# Substitutions in a minibinder against a Flavobacteriaceae DUF2019 protein

The target is a DUF2019 domain-containing protein from Flavobacteriaceae.

Target sequence: MTIKDIKIALEIFEEACIKHAEATEKGDYKTANKYYTKIVKVAKFLKEENAITNLKNYLSSPFVGVRLWAGYYWLTINEQEGIKVLKEIVNSPTIHSLTAETTLSEWKRGNLKIW

Starting minibinder: SLVERARRFLRRLAERFRRWARRHGIREPTNEDVFEFAREHREELEEIADEEGVGGLAYFFEMDEDNKFNFMAAVRRLAEELA

This is the structural model for those sequences.
């Protein structure tokens, strides 16, 4: 796989995370399903290419959906950094604070199977 | 706000799930137990969602796997806090 393929995958990841979060806010489950599938597929590709660390700049994205998903995967790279990102979302006034809170709770309990 | 209504909805579900689990002799409830509870009480859950103004959460069974997992885990966790 080329560096260009990883760059394309990161762009797809970013868009899919944004769209998944927007659909979730609206209760638009059909759209959320579509972009959930894209996120998982692209994340698997990045993992196979040893490129999950390329999500680092997404941890500070202005888009909550991107921070949420990047932080989720980042727990497997650096737990403390992933927790910090997710905790900031927990303290935000968005509905995604519920997802972040649950993700952290399940991670602490050893119930979260990311891969 | 939507987040406040969603939290109330999940707590109401967690209260009902806790009672349901107790009636079924379940001491360590799992996400599968929440799924079964939700399936058996689908009409009641939809009614509660309408009351709280979070109708989108009534589509639990049509949600993607990430949203379903978070829903089930949240209900289970809140039920543990209520116990």
């Amino acid at each position: 796989m080329t560096i260009k393929d990883i760059k394309i995958a990161l762009e797809i990841f970013e868009e899919a995370c944004i769209k998944h979060a927007e659909a979730t806010e609206k209760g638009d489950y059909k759209t959320a399903n579509k972009y959930y599938t894209k996120i998982v597929k692209v994340a698997k590709f990045l993992k196979e290419e040893n490129a999950i660390t390329n999500l680092k700049n997404y941890l500070s994205s202005p888009f909550v959906g991107v921070r949420l998903w990047a932080g989720y995967y980042w727990l497997t790279i650096n737990e403390q950094e992933g927790i910090k990102v997710l905790k900031e979302i927990v303290n935000s006034p968005t509905i995604h604070s519920l997802t972040a809170e649950t993700t952290l709770s399940e991670w602490k309990r050893g119930n979260l199977k990311i891969w | 706000s939507l987040v406040e209504r969603a939290r109330r909805f999940l707590r109401r579900l967690a209260e009902r799930f806790r009672r349901w689990a107790r009636r079924h002799g379940i001491r360590e409830p799992t996400n599968e137990d929440v799924f079964e509870f939700a399936r058996e009480h689908r009409e009641e859950l939809e009614e509660i969602a309408d009351e709280e103004g979070v109708g989108g959460l009534a589509y639990f069974f049509e949600m993607d796997e990430d949203n379903k997992f978070n829903f089930m885990a949240a209900v289970r966790r809140l039920a543990e806090e209520l116990a």

All structures and binding effects described here are computed, not measured.

## The binder's loop and its contacts near target H20 and Y36

The first mutant is R7K/D64F/R76Q. In the starting binder, R7 (helix 1) packs on target L98 and forms a salt bridge with E101, while R76 (helix 3) pairs with target E106 near the like-charged R109. Loop residue D64 hydrogen-bonds to target H20, bonds through the backbone to N33, and packs against N33 and Y36. Our model suggests that the combination severely hinders recognition of the target. No reliable pose emerges, so no single substitution can be blamed, and the starting design remains the baseline.

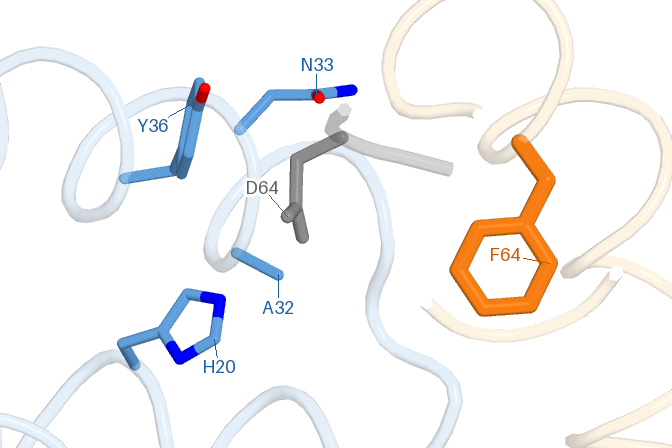
D64F overlaid on the earlier pose near target H20, N33 and Y36, with the old side chain gray, the new one orange and target residues blue. Dashes in these pictures mark polar contacts in a single prediction; the text counts only contacts that most of the models share.

R7Y/G56S/D64Y replaces R7 and D64 with tyrosines and also changes G56, a loop residue that grazes target G27. The main point is that it is predicted to weaken the interaction greatly. The binder again cannot be placed with confidence. Both mutants so far trade aspartate 64 for an aromatic ring, but both also alter R7, so the cause is unresolved.

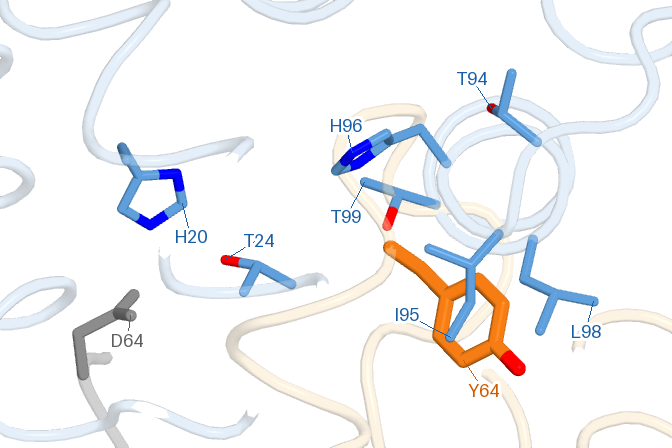
D64Y overlaid on the earlier pose, with target H20, T24, I95, L98 and T99.

D66F changes a helix 3 aspartate that lies against target Y36 and W69. This mutant is likely to bind far more avidly than the baseline, and replaces it. F66 keeps those neighbors and reaches target L68, Y72 and T99. Binder N70 gains a hydrogen bond to target T103, while D64 loses its backbone bond to N33. A phenyl ring probably suits this aromatic, largely nonpolar pocket much better than a carboxylate, which is costly to strip of water.

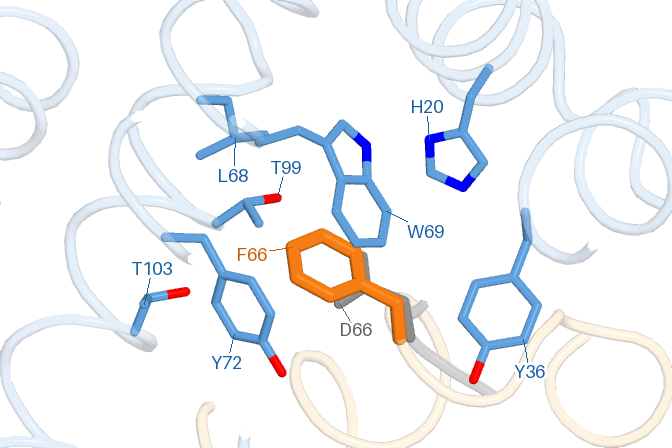
D66F among target Y36, L68, W69, Y72 and T99.

D64K reverses the charge of the loop residue that bonds to target H20 and packs on N33 and Y36. The outcome is a binder likely much looser than the baseline. K64 keeps the packing, bonds to target T37 and restores the backbone bond to N33, but loses H20. New contacts from binder M63 and N70 do not compensate, which suggests that the short carboxylate beside H20 matters.

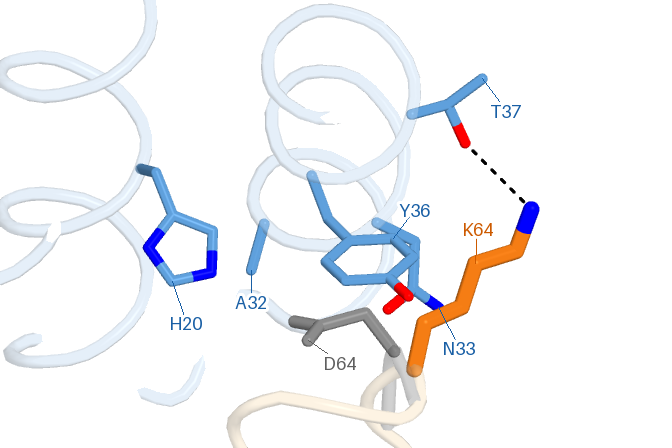
D64K with target H20, N33, Y36 and T37.

G56P/D64G/N67Q removes the side chain of D64, stiffens the loop near target G27, and lengthens helix 3 residue N67, which hydrogen-bonds to target T24. Our model suggests that recognition suffers heavily. P56 makes no lasting contact, G64 offers only a backbone bond to target N33, and Q67 bonds to target H20. Binder F66 also slips off target L68. Losing the aspartate is a plausible cause, although this mutant does not isolate it.

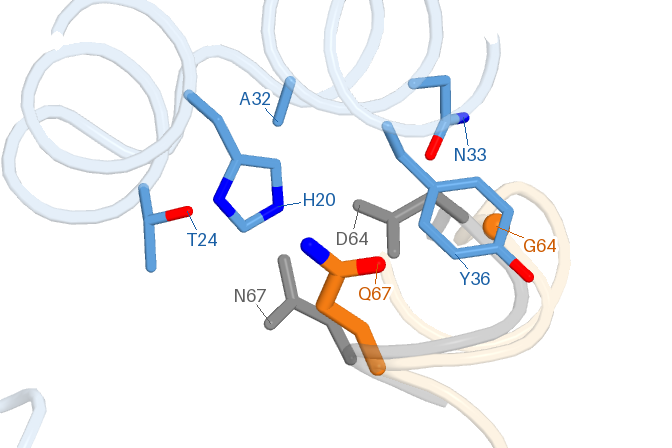
D64G and N67Q with target H20, T24, N33 and Y36.

Y59S/E62M/F66W alters the pocket phenylalanine and two loop residues that rest on target Y29, of which E62 also makes a backbone bond to N33. The combination is expected to weaken the interaction. S59 only brushes the target, M62 keeps the contacts of E62, and W66 touches target H20 instead of Y72. Binder E65 leaves target Y36, and N70 loses its bond to T103. Tryptophan may be too large for the pocket, but either loop substitution could also be responsible.

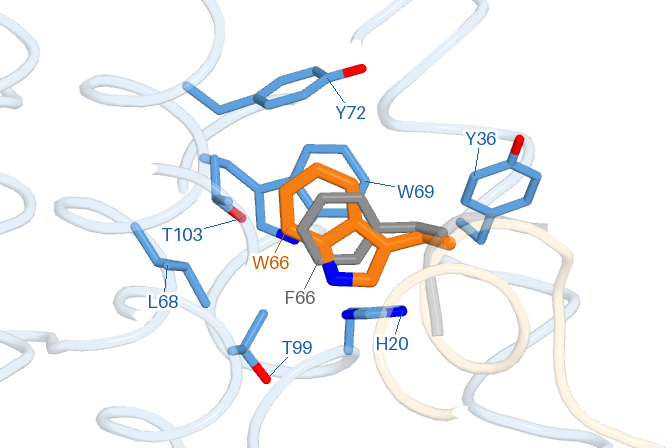
F66W with target H20, Y36, L68, W69, Y72 and T99.

## Helix 1 and the loop near target I95 and Y29

L2R replaces a helix 1 leucine that packs on target I95. The mutant is likely to bind about as well as the baseline and is not carried forward. R2 still lies on I95 and adds a hydrogen bond to the backbone of target E25. Arginine's aliphatic stem may stand in for leucine, while the new bond may gain little over bonding to water.

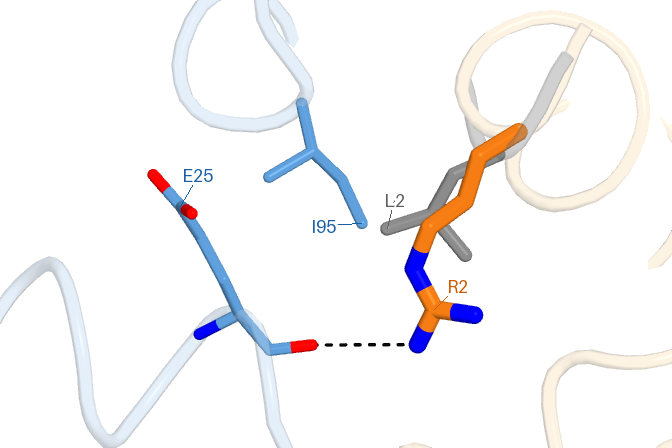
L2R with target E25 and I95.

V3L/G56P/N67Q enlarges a helix 1 valine that sits on target T94 and I95, and revisits the positions beside target G27 and T24. The result is a binder likely tighter than the baseline, and all three substitutions are retained. L3 packs on target P93, I95 and L98, P56 grazes G27 and Y29, and Q67 rests on T24. In the binder's loop, L57 now packs on target E25 and makes a backbone bond to Y29, while M63 replaces Y59 against that tyrosine.

Better nonpolar coverage by leucine and a loop organized by proline could both contribute, but neither is isolated. Because G56P and N67Q also appear in the earlier G56P/D64G/N67Q mutant, D64G becomes the likelier source of that loss.

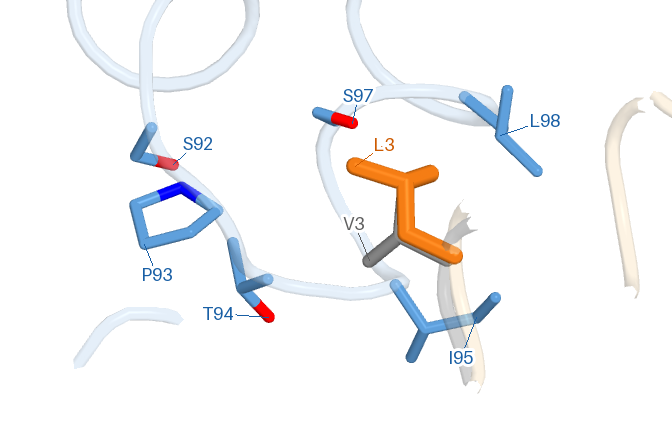
V3L with target P93, T94, I95 and L98.

## Helix 3 and the adjoining loop

D64N/Q67Y/N70L changes the partners of target H20 and T24, along with N70, which packs on target T99 and T102 and hydrogen-bonds to T102 and T103. Our model suggests that this hinders recognition. N64 bonds to target N33 rather than H20, Y67 packs on H20 and T99, and L70 keeps its packing but has no polar group to offer the threonines. The new contacts of binder L57 and M63 also disappear. Lost hydrogen bonds may explain the decline, though the shares cannot be separated.

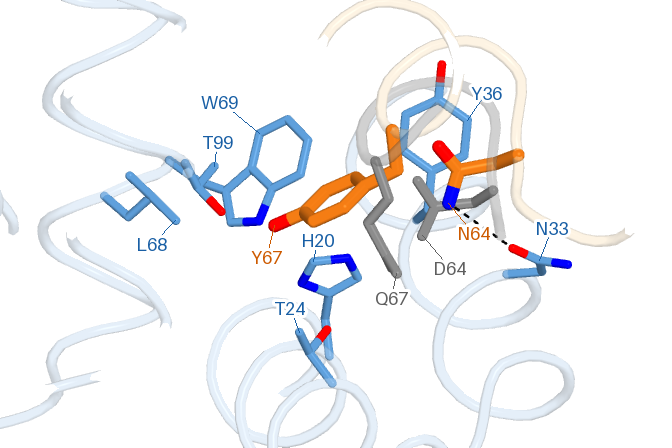
D64N and Q67Y with target H20, T24, N33, Y36 and T99.

E65Q neutralizes a glutamate at the start of helix 3 that packs on target Y36. Although conservative, it is predicted to weaken the interaction sharply. Q65 only skims Y36, binder L57 loses its bond to target Y29, M63 leaves that residue, and N70 loses its bond to T102. No salt bridge is lost, so the contacts leave the role of the charge unexplained. An acidic residue may help stabilize this end of the helix.

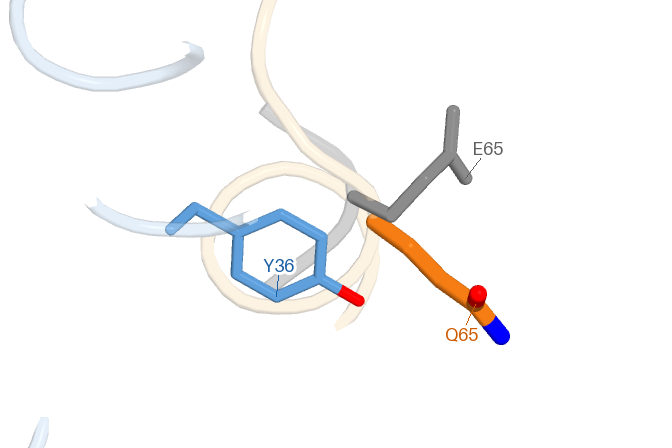
E65Q beside target Y36.

L3M/E65F/A74S changes the leucine on the target's P93 patch, the glutamate on Y36, and a helix 3 alanine that just reaches T102. This mutant is likely to bind much less avidly than the baseline. M3 only grazes target S92, T94 and S97, F65 has little contact with Y36, and S74 bonds to T102. Binder L57 and M63 lose their contacts with target E25 and Y29. Reduced packing at positions 3 and 65 may both contribute.

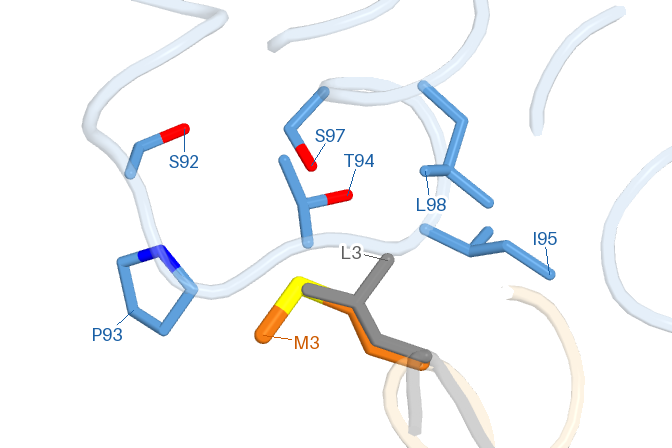
L3M with target S92, P93, T94, I95, S97 and L98.

A73F enlarges a helix 3 alanine that packs on target E106. The binder is likely far looser as a result. F73 keeps E106 and reaches target N111, and binder R77 gains a salt bridge to E106, yet the distant L57 and M63 contacts are lost. A bulky ring against this polar surface probably disturbs how the binder sits.

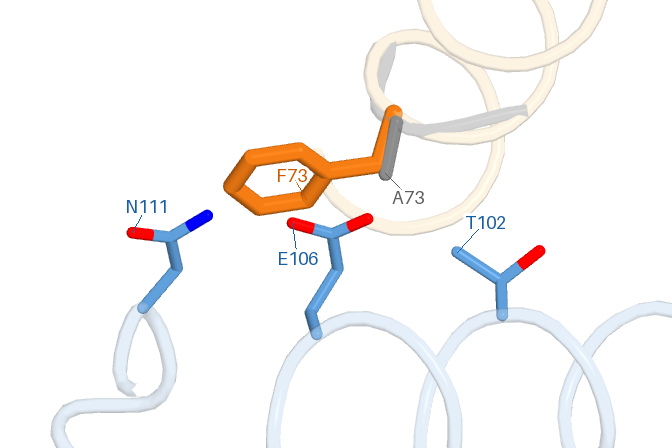
A73F with target T102, E106 and N111.

E62D shortens the loop glutamate that packs on target Y29 and makes a backbone bond to N33. Our model suggests that it strongly hinders recognition. D62 keeps both contacts, so they do not explain the loss. The neighboring loop does rearrange, with binder L57 and M63 giving up their contacts and Y59 returning to target Y29, which may indicate sensitivity to side-chain length.

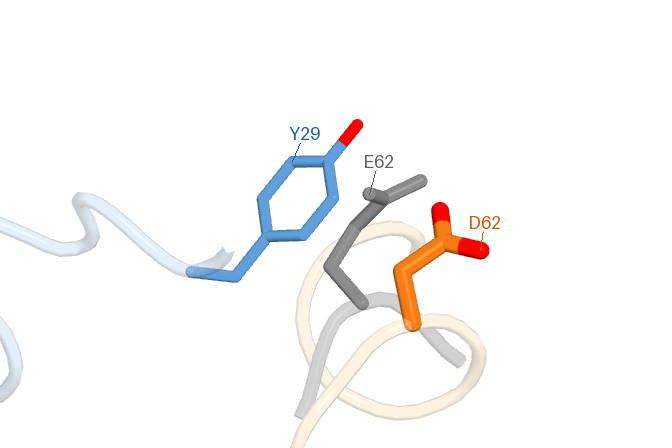
E62D beside target Y29.

A74S, now on its own, adds a hydroxyl to the alanine at the edge of target T102. It is expected to weaken the interaction. S74 bonds to T102, but binder N70 loses its own bond to that residue, L3 leaves target I95, and L57 leaves E25. The serine appears to compete for an existing partner rather than add a new one.

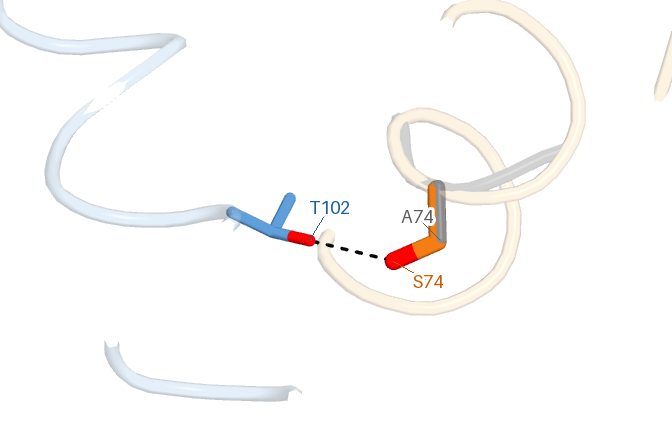
A74S beside target T102.

A73L places a branched aliphatic side chain where alanine meets target E106. This mutant is likely to bind far less avidly than the baseline. L73 packs on target T102 and E106, but binder L3 leaves I95, and the backbone bonds from L57 to target Y29 and from E62 to N33 are lost. Together with A73F, this suggests there is little room at position 73.

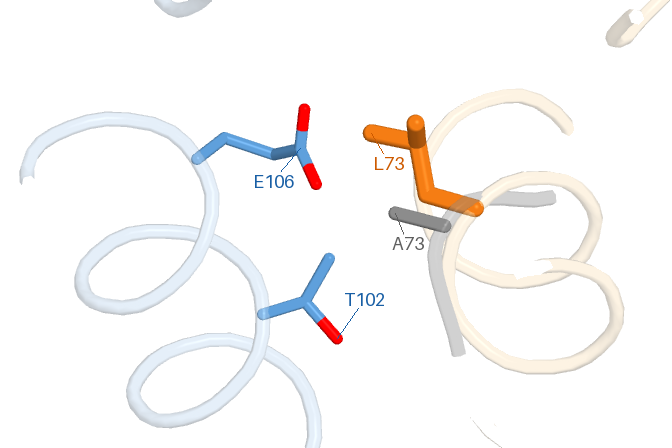
A73L with target T102 and E106.

D64Y alone replaces the aspartate that bonds to target H20 and packs on N33 and Y36. The outcome is a binder likely much looser than the baseline. The pose shifts, with Y64 lying on target T24, G27, Y29 and A32 and bonding to the G27 backbone, while binder L3 leaves P93 and I95. As with the other modelled replacements at position 64, the bond to H20 is gone, and here the added bulk probably also displaces the binder.

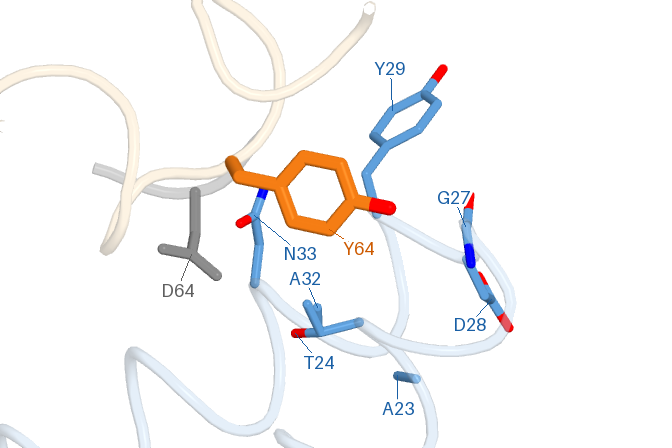
D64Y with target T24, G27, Y29, A32 and N33.

## What the predictions favor

The best design is V3L/G56P/D66F/N67Q. It has a confidently modelled interface and is predicted to bind far better than the starting minibinder.

Final sequence: SLLERARRFLRRLAERFRRWARRHGIREPTNEDVFEFAREHREELEEIADEEGVGPLAYFFEMDEFQKFNFMAAVRRLAEELA

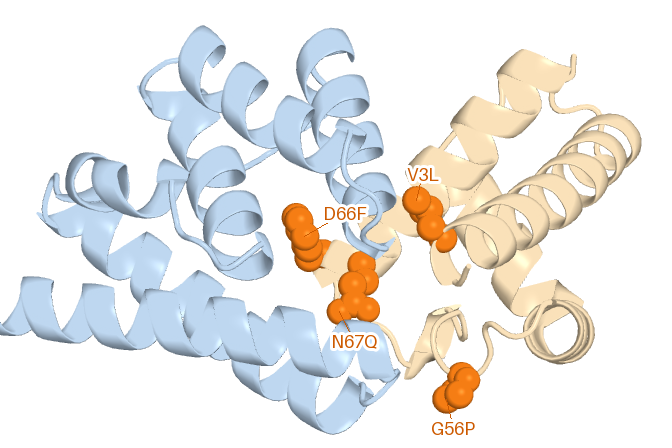
The final complex, with the target pale blue, the binder pale orange and side chains that differ from the start as orange spheres.

The predictions most clearly favor phenylalanine at binder position 66, in the pocket formed by target Y36, W69, Y72 and T99. Around it, they favor keeping the acidic residues as they are: D64 bonded to target H20, E65 against Y36, and E62 against Y29. Even the modest changes E62D and E65Q are predicted to be costly.

Binder L3, P56 and Q67 are favored as a set, with L3 covering target P93, I95 and L98 and the loop presenting L57 and M63 to Y29. Position 2 accepts leucine or arginine. Along helix 3, alanine is preferred at 73 and 74, and N70 supplies hydrogen bonds to target T102 and T103, though its contribution is not isolated. The design also retains F69 against target E106 and L112, and salt bridges from R76, R77 and E80 to target E106, E101 and R109, respectively, none tested individually.

The predictions argue against replacing D64, adding bulk at 73, or introducing a hydrogen bond that displaces an existing one. Extra contacts at one site often come with losses along the loop or helix 1, so each substitution is best judged across the whole interface.